Interface mutations in a minibinder against a pyridoxamine 5'-phosphate oxidase domain protein

A lone tryptophan, carried on a loop, stood out in the site examined on the target, a pyridoxamine 5'-phosphate oxidase N-terminal domain-containing protein from Acidobacteriota. The rest of the site mixed aromatic, aliphatic and charged side chains. No binding was measured for this work, and every structure and effect described is a prediction.

Target sequence: MARLPTKMKRFCDEQKLLRLAYVDRQGYPRVMPLWFVRLGEQFIVGTEASSIKWRHLRRRPKVGWVIDGGTQAEGYLGVSFWGTAEPVTDRRLHRRAFRALGMKYFGSTDHPTFLELYAQPESILIRLTPRRFFTWDYTS

Starting binder, 64 residues: MLTPDEQKEQRLAEEAVEAMERGDPEPLIALRRAYSESKDPREKAVLKRAIKRVIQTLKERMRQ

The predicted pose of the binder on its target:
């Protein structure tokens, strides 16, 4: 599988949201903006074990997600992925992702709000593994 | 009709939630700092409620 170009990896790291698309029990597509970190070729998001999105993802792990950005002045760019969602069960990966999330969104893993959102008994991390992707880049 | 304190609480919470959704924690950090530094019990109560509303909203969205 082709890897993301270095420019696109840097671009993804600079963005604050990905839009995750998944299919609910009734077959409807659902789309939610989520915070994320990229670790290698994978993307990690957080949720709660009791969340509606996780209930659907557990049974229907095929997902899509988009990270996009740019401005009218500089041009627009982005990447669309499709692949699979799985819970993060490896302790090393979990620790890396937890730290990366805290640093990206709060500049710290000790911030009270970060801990309230990501360090609770019901907190889980989800690994998004790309199978394929498509990029666009209209920047100069 | 919201009271002045309720209007302030709502405005501060909405601004902080909106910023957090863009990945910018600075408004929430500023709210917590203001709460810590305030010596006015009425002001502290408004700030505490705003902070609580922000966290509750973010958690509620995580449950979706």
């Amino acid at each position: 599988m082709a890897r993301l170009p270095t420019k696109m990896k840097r671009f993804c790291d600079e963005q604050k949201l990905l839009r995750l698309a998944y299919v609910d029990r009734q077959g409807y597509p659902r789309v939610m903006p989520l915070w994320f970190v990229r670790l290698g070729e994978q993307f990690i998001v957080g949720t709660e074990a009791s969340s509606i999105k996780w209930r659907h993802l557990r049974r229907r792990p095929k997902v899509g997600w988009v990270i996009d950005g740019g401005t009218q002045a500089e041009g627009y760019l982005g990447v669309s992925f499709w692949g699979t969602a799985e819970p993060v069960t490896d302790r090393r990966l979990h620790r890396r992702a937890f730290r990366a999330l805290g640093m990206k969104y709060f500049g710290s893993t000790d911030h009270p709000t970060f801990l309230e959102l990501y360090a609770q008994p019901e907190s889980i991390l989800i690994r998004l593994t790309p199978r394929r992707f498509f990029t666009w880049d209209y920047t100069s | 009709m919201l009271t002045p304190d309720e209007q302030k609480e709502q405005r501060l919470a909405e601004e902080a939630v909106e910023a957090m959704e863009r990945g910018d924690p600075e408004p929430l950090i500023a709210l917590r700092r203001a709460y810590s530094e305030s010596k006015d019990p009425r002001e502290k109560a408004v700030l505490k409620r705003a902070i609580k509303r922000v966290i509750q909203t973010l958690k509620e969205r995580m449950r979706q």

Each variant was made from the best design at that point, called the template. All mutations were in the binder.

The first variant changed isoleucine 55 to methionine in helix 3. The starting design could not be placed reliably on the target, so the isoleucine had no assignable contacts. The mutation is expected to enhance affinity greatly, and it was kept. Met55 lay against target Thr113, Glu116 and Leu117, suggesting that a flexible nonpolar side chain helped seat the binder on this helical patch.

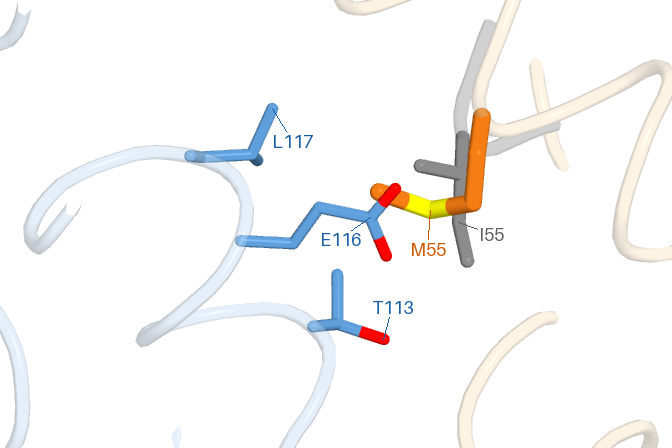
Isoleucine 55 to methionine beside target Thr113, Glu116 and Leu117, with the old side chain gray, the new one orange and target residues blue. The close-ups each come from a single predicted structure, whose polar contacts are dashed; only those that persist from model to model count as bonds in the text.

Two more helix 3 mutations followed, arginine 42 to glutamate and arginine 61 to histidine. Arg42 had no consistent partner, and Arg61 only grazed target Lys53. The pair is expected to help and was carried forward. Neither position changed its contacts, but binder Met62 now reached target Tyr118, so the benefit may have been indirect.

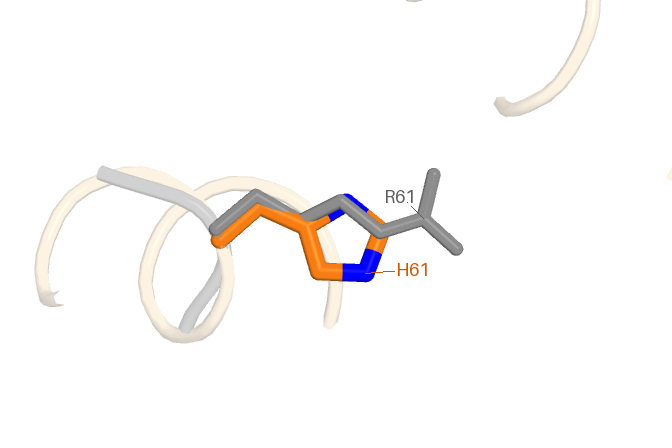
Arginine 61 to histidine, with no target residue near enough to draw.

Lysine 59 to glutamate altered a helix 3 residue that formed salt bridges with target Glu48 and Glu122 and a hydrogen bond to the backbone of Glu116. This is expected to reduce affinity sharply, and the template stood. The binder adopted a different pose, with Glu59 against target Pro112. Two acidic partners would probably repel a carboxylate placed where the lysine's positive charge had been.

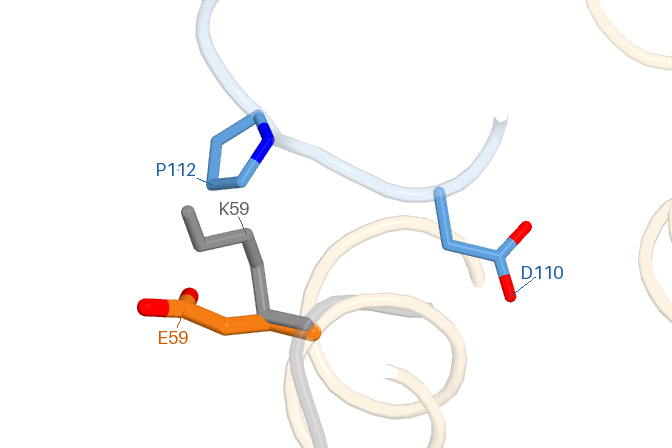
Lysine 59 to glutamate with target Asp110 and Pro112, the template overlaid on the variant's pose.

In helix 2, proline 25 to alanine replaced a residue resting on target Phe106. Alanine is expected to enhance affinity, and it entered the template. It touched the same ring, so the contacts did not explain the gain, although alanine generally suits a helix better than proline does.

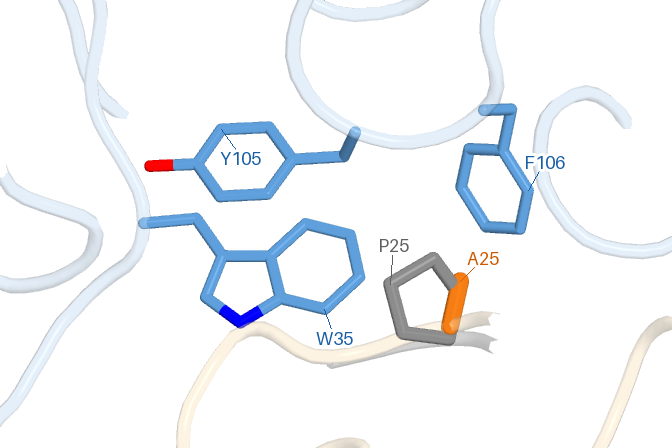
Proline 25 to alanine near target Trp35, Tyr105 and Phe106.

Glutamate 14 to arginine was paired with methionine 55 to valine. Glu14, in helix 1, made no lasting contact, whereas Met55 covered target Thr113, Glu116 and Leu117. Together they are expected to hurt, and the variant was set aside. Val55 touched only Glu116, and binder Ile29 lost target His111. Reduced packing may have mattered in this template, but the two mutations were not separated.

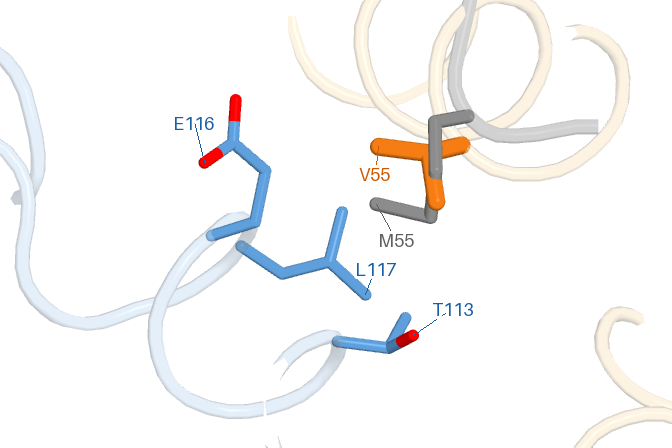
Methionine 55 to valine beside target Thr113, Glu116 and Leu117.

Arginine 32 to glutamine changed a helix 2 residue that leaned on target Pro112. On this template the mutation is expected to hurt considerably, so arginine stayed. Gln32 formed hydrogen bonds with target His111 and Thr113 instead. In this setting they apparently did not make up for the lost packing or charge.

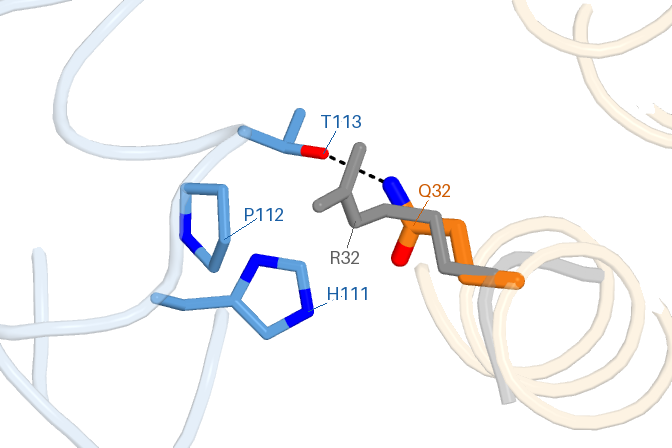
Arginine 32 to glutamine beside target His111, Pro112 and Thr113.

Helix 1 received methionine 20 to isoleucine and arginine 22 to serine. Met20 lay against target Trp35 and hydrogen-bonded to it through the binder backbone, while Arg22 brushed target Lys16 and Leu17. The combination is expected to reduce affinity greatly and was dropped. Those contacts persisted, but binder Met62 lost target Tyr118. The binder may have shifted subtly, though neither mutation could be singled out.

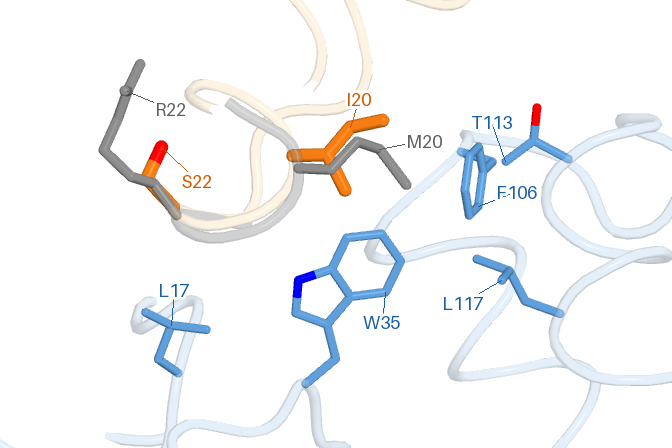
Methionine 20 to isoleucine and arginine 22 to serine, with target Leu17, Trp35, Phe106, Thr113 and Leu117.

At the end of helix 3, arginine 63 to tyrosine replaced a residue that had a salt bridge to target Glu48 and a backbone-to-backbone hydrogen bond with Ile52. Tyrosine is expected to hurt badly and was not adopted. No reliable binding pose emerged. A bulky, uncharged ring probably fitted poorly where a flexible cation had met the acidic loop.

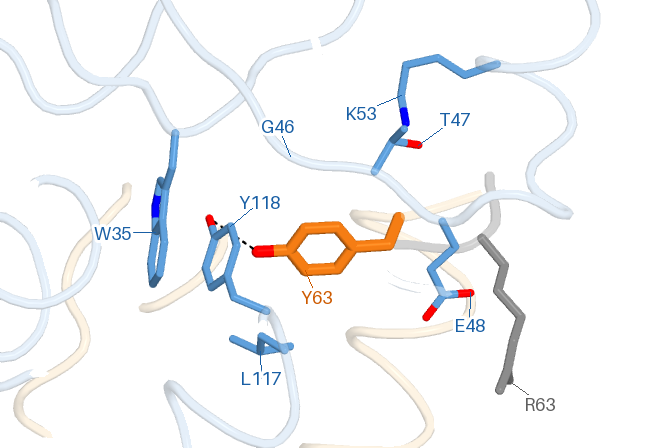
Arginine 63 to tyrosine among target residues including Trp35, Glu48 and Lys53.

The neighboring mutation was methionine 62 to tyrosine. Met62 nestled among target Thr47, Glu48, Leu117 and Tyr118, and its backbone hydrogen-bonded to Thr47 and Lys53. A large reduction in affinity is expected, and methionine was retained. The variant could not be positioned with confidence, which suggested that this niche accepted a pliable chain more readily than a rigid ring.

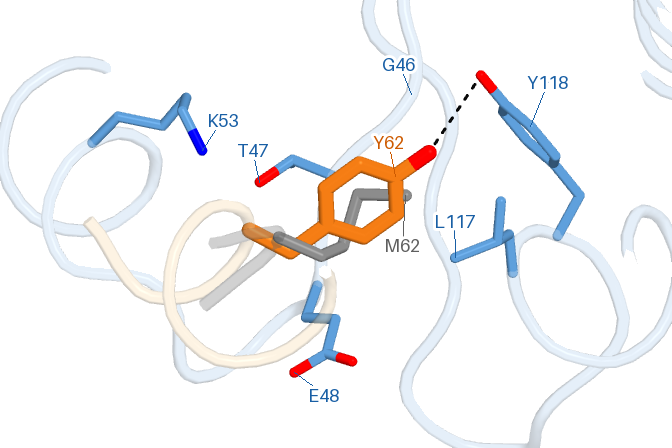
Methionine 62 to tyrosine among target residues including Thr47, Glu48, Leu117 and Tyr118.

Arginine 32 to glutamine returned alongside glutamine 10 to arginine. Arg32 touched target Pro112, and Gln10 in helix 1 had no regular partner. This variant is expected to reduce affinity, leaving the template unchanged. Gln32 again hydrogen-bonded to target His111 and Thr113. Arg10 found no stable contact, so the interface did not show why the penalty was milder than with Gln32 alone.

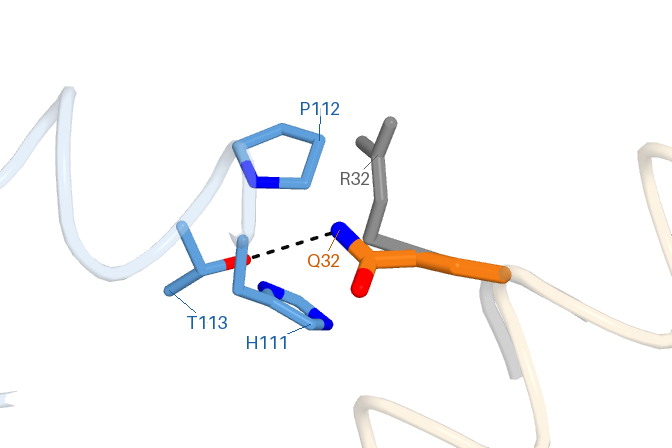
Arginine 32 to glutamine in the double variant, with target His111, Pro112 and Thr113.

Leucine 28 to asparagine was combined with methionine 62 to alanine. Leu28, in helix 2, contacted target Thr113, and Met62 occupied its niche by target Thr47, Glu48, Leu117 and Tyr118. These mutations are expected to hurt severely and were discarded. The binder no longer had a dependable pose. Emptying the niche was a plausible cause, although asparagine, a poor helix former, may have contributed.

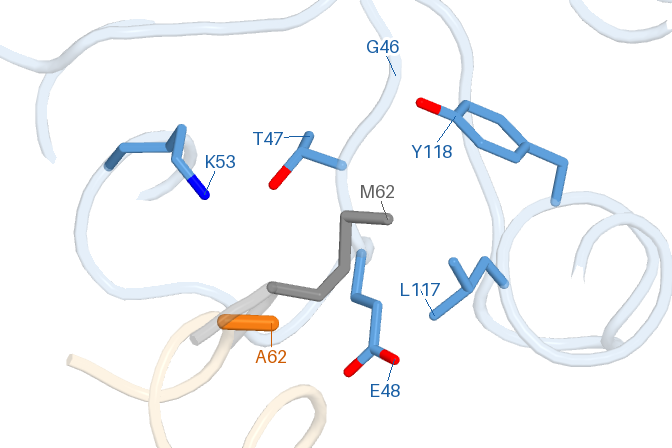
Methionine 62 to alanine, overlaid on the template's pose, near target Thr47, Glu48, Leu117 and Tyr118.

Glutamine 64 to asparagine shortened the binder's terminal residue, whose backbone hydrogen-bonded to the backbones of target Ile52 and Lys53. The change is expected to reduce affinity substantially, and glutamine stayed. Asn64 kept only the Lys53 bond, while binder Met62 lost target Leu117 and Tyr118. Removing one methylene group seemed to disturb the seating of the adjacent helix end.

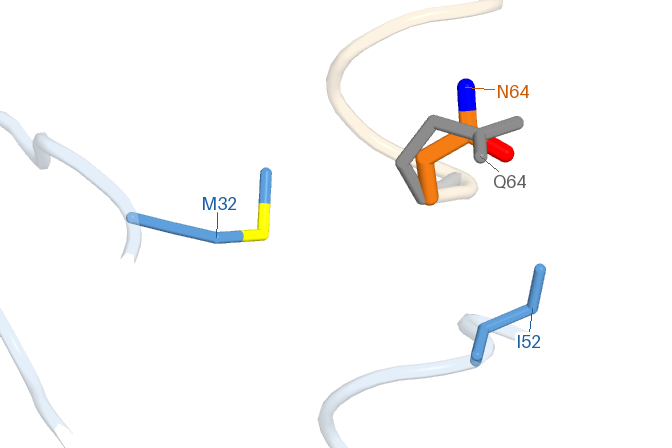
Glutamine 64 to asparagine near target Met32 and Ile52.

Glutamine 64 to asparagine was then joined by isoleucine 29 to alanine. Gln64 bonded to the target backbone at Ile52 and Lys53, and Ile29 in helix 2 sat against target Phe106 and His111. The pair is expected to hurt greatly and was rejected. No trustworthy pose remained, perhaps because two separate parts of the interface were weakened at once.

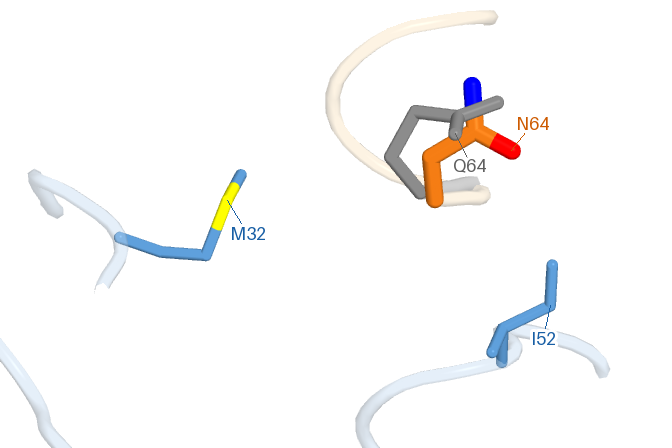
Glutamine 64 to asparagine in the double variant, with target Met32 and Ile52.

One variant changed all three helices, with glutamine 7 to glutamate, serine 36 to glutamate and leucine 58 to methionine. Only Leu58 had a steady partner, target Leu117. The set is expected to enhance affinity, and it became the template. Neither glutamate engaged the target, and Met58 merely skimmed Leu117. Binder Arg32 left target Pro112 and was found hydrogen-bonded to Thr113 and salt-bridged to Glu116. The contacts tied the gain to no single mutation.

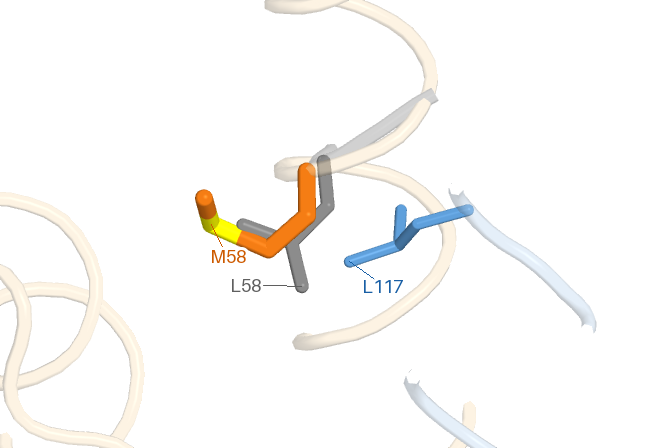
Leucine 58 to methionine beside target Leu117.

Leucine 28 to isoleucine, arginine 32 to leucine and arginine 63 to lysine came together. Leu28 touched target Thr113, Arg32 bonded to target Thr113 and Glu116, and Arg63 engaged target Glu48 and Ile52. Affinity is expected to stay about the same, so the template was retained. Ile28 kept its contact, Leu32 lay against target His111, and Lys63 preserved the backbone bond without the salt bridge. Binder Met62 lost target Tyr118. New nonpolar packing may have offset these losses, or the lost contacts may have been dispensable here.

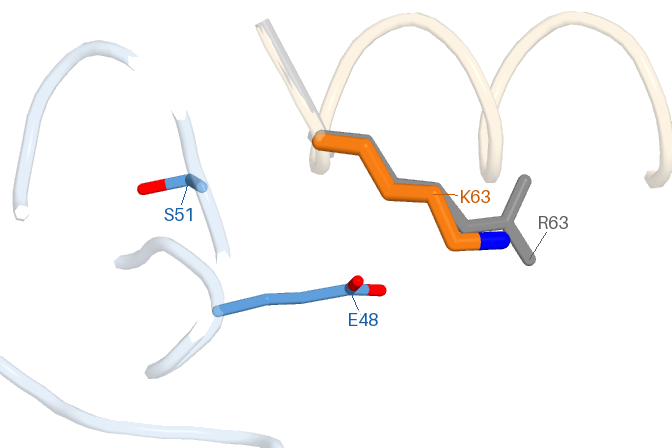
Arginine 63 to lysine near target Glu48 and Ser51.

Threonine 3 to serine affected the binder's opening loop, where the threonine had no persistent target contact. It is expected neither to help nor to hurt, and was not kept. Serine was equally unengaged, as suited a conservative change outside the interface.

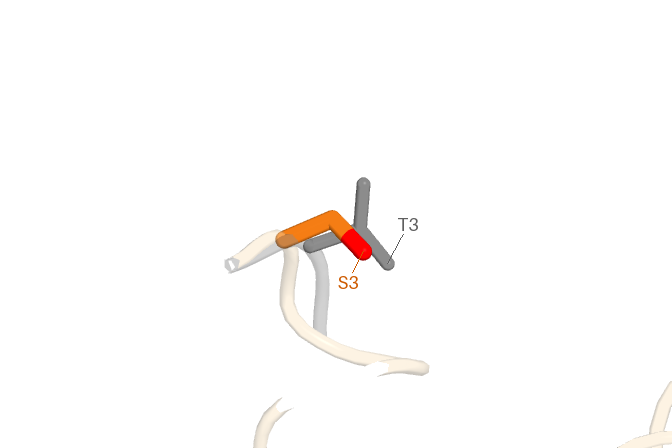
Threonine 3 to serine, with no target residue within drawing range.

Methionine 62 to arginine was tested with glutamine 64 to phenylalanine. Met62 filled the niche beside target Leu117 and Tyr118, and Gln64 paired with the backbone of target Ile52 and Lys53. The two are expected to reduce affinity markedly, and neither was kept. Arg62 formed a salt bridge with target Glu48 and touched Ser51, while Phe64 took over target Leu117 and Tyr118. Binder Arg63 exchanged target Glu48 and Ile52 for Pro33 and Trp35, and binder Arg32 gained packing against target Thr113. The rearranged terminus was apparently a poor substitute for the earlier network.

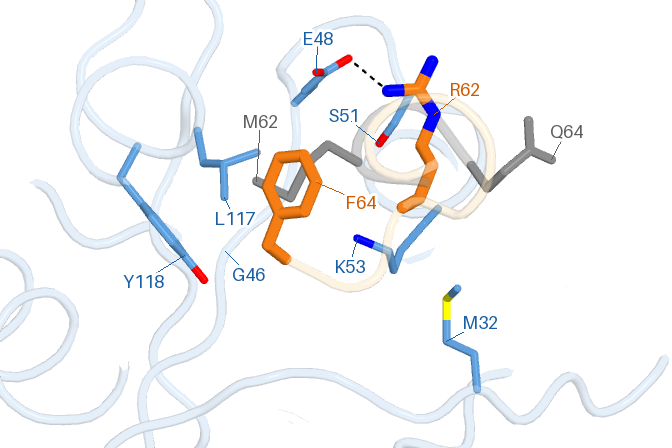
Methionine 62 to arginine and glutamine 64 to phenylalanine, with target residues including Glu48, Ser51, Leu117 and Tyr118.

Glutamate 18 to alanine accompanied leucine 28 to alanine. Glu18 in helix 1 lacked a stable partner, and Leu28 rested on target Thr113. This pair is expected to help, and both were carried forward. Neither alanine held a contact, but binder Met20 now reached target Thr113 and binder Arg32 regained target Pro112. Smaller, helix-favoring side chains may have let nearby residues settle closer to the target.

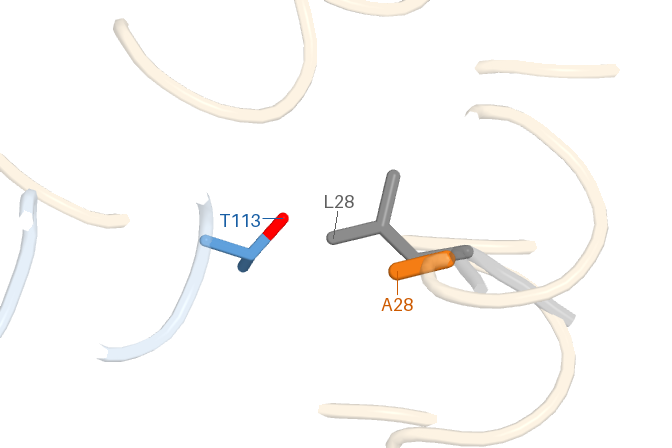
Leucine 28 to alanine near target Thr113.

Arginine 32 to glutamine and methionine 55 to valine were combined on this template. Arg32 lay against target His111 and Pro112 and hydrogen-bonded to Thr113, while Met55 spanned target Thr113, Glu116 and Leu117. The combination is expected to enhance affinity and was adopted. Gln32 kept the packing without the hydrogen bond, Val55 touched only target Glu116, and binder Met58 settled onto target Leu117. Binder Met20, Ile29 and Met62 lost their packing against target Thr113, His111 and Glu48, respectively. Both mutations had appeared in poorer variants earlier, and the contacts did not fully explain the reversal. Their effects probably depended on each other or on intervening changes, such as the arrival of Met58.

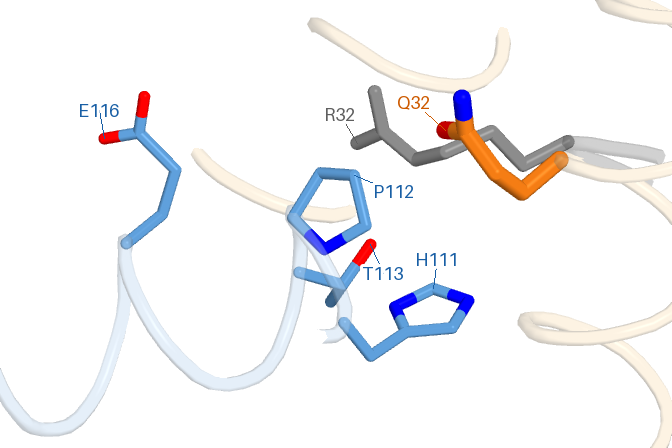
Arginine 32 to glutamine with target His111, Pro112, Thr113 and Glu116.

That variant was the best overall, with a confidently modelled interface and a far better predicted outcome than the starting design. It differed from the start in carrying Glu7, Ala18, Ala25, Ala28, Gln32, Glu36, Glu42, Val55, Met58 and His61.

Final binder sequence: MLTPDEEKEQRLAEEAVAAMERGDAEPAIALQRAYEESKDPEEKAVLKRAIKRVVQTMKEHMRQ

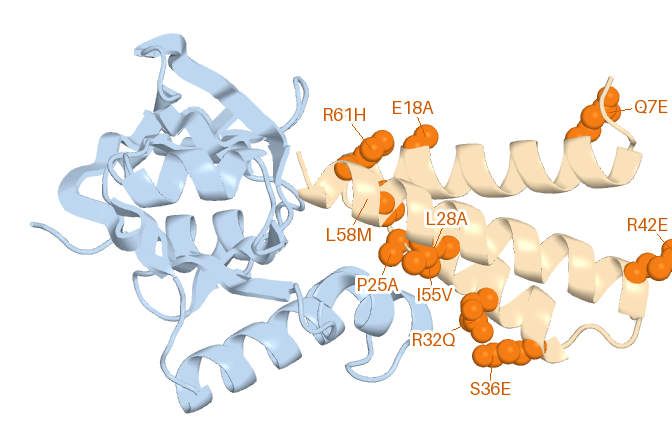
The final complex, with the target pale blue, the binder pale orange and side chains that differ from the start as orange spheres.

Overall, the predictions favored a binder anchored by the end of helix 3. They preferred a positive Lys59 between target Glu48 and Glu122, and a flexible, nonpolar Met62 against target Thr47, Leu117 and Tyr118. Position 63 suited a long cation, with arginine bridging to target Glu48 and lysine tolerated in one combination. The backbones of binder Met62, Arg63 and Gln64 completed the anchor by hydrogen bonding to target Thr47, Ile52 and Lys53.

Elsewhere, the favored interface relied mostly on packing. Binder Met20 met target Trp35, a small Ala25 and a nonpolar Ile29 met target Phe106, and Met58 met target Leu117, while position 28 needed no large side chain. Positions 32 and 55 depended on context, with glutamine and valine favored only together on the later template. The predictions argued against an acid at 59, an aromatic ring at 62 or 63, and a shorter amide at 64, and they also disfavored the combinations that placed alanine or arginine at 62.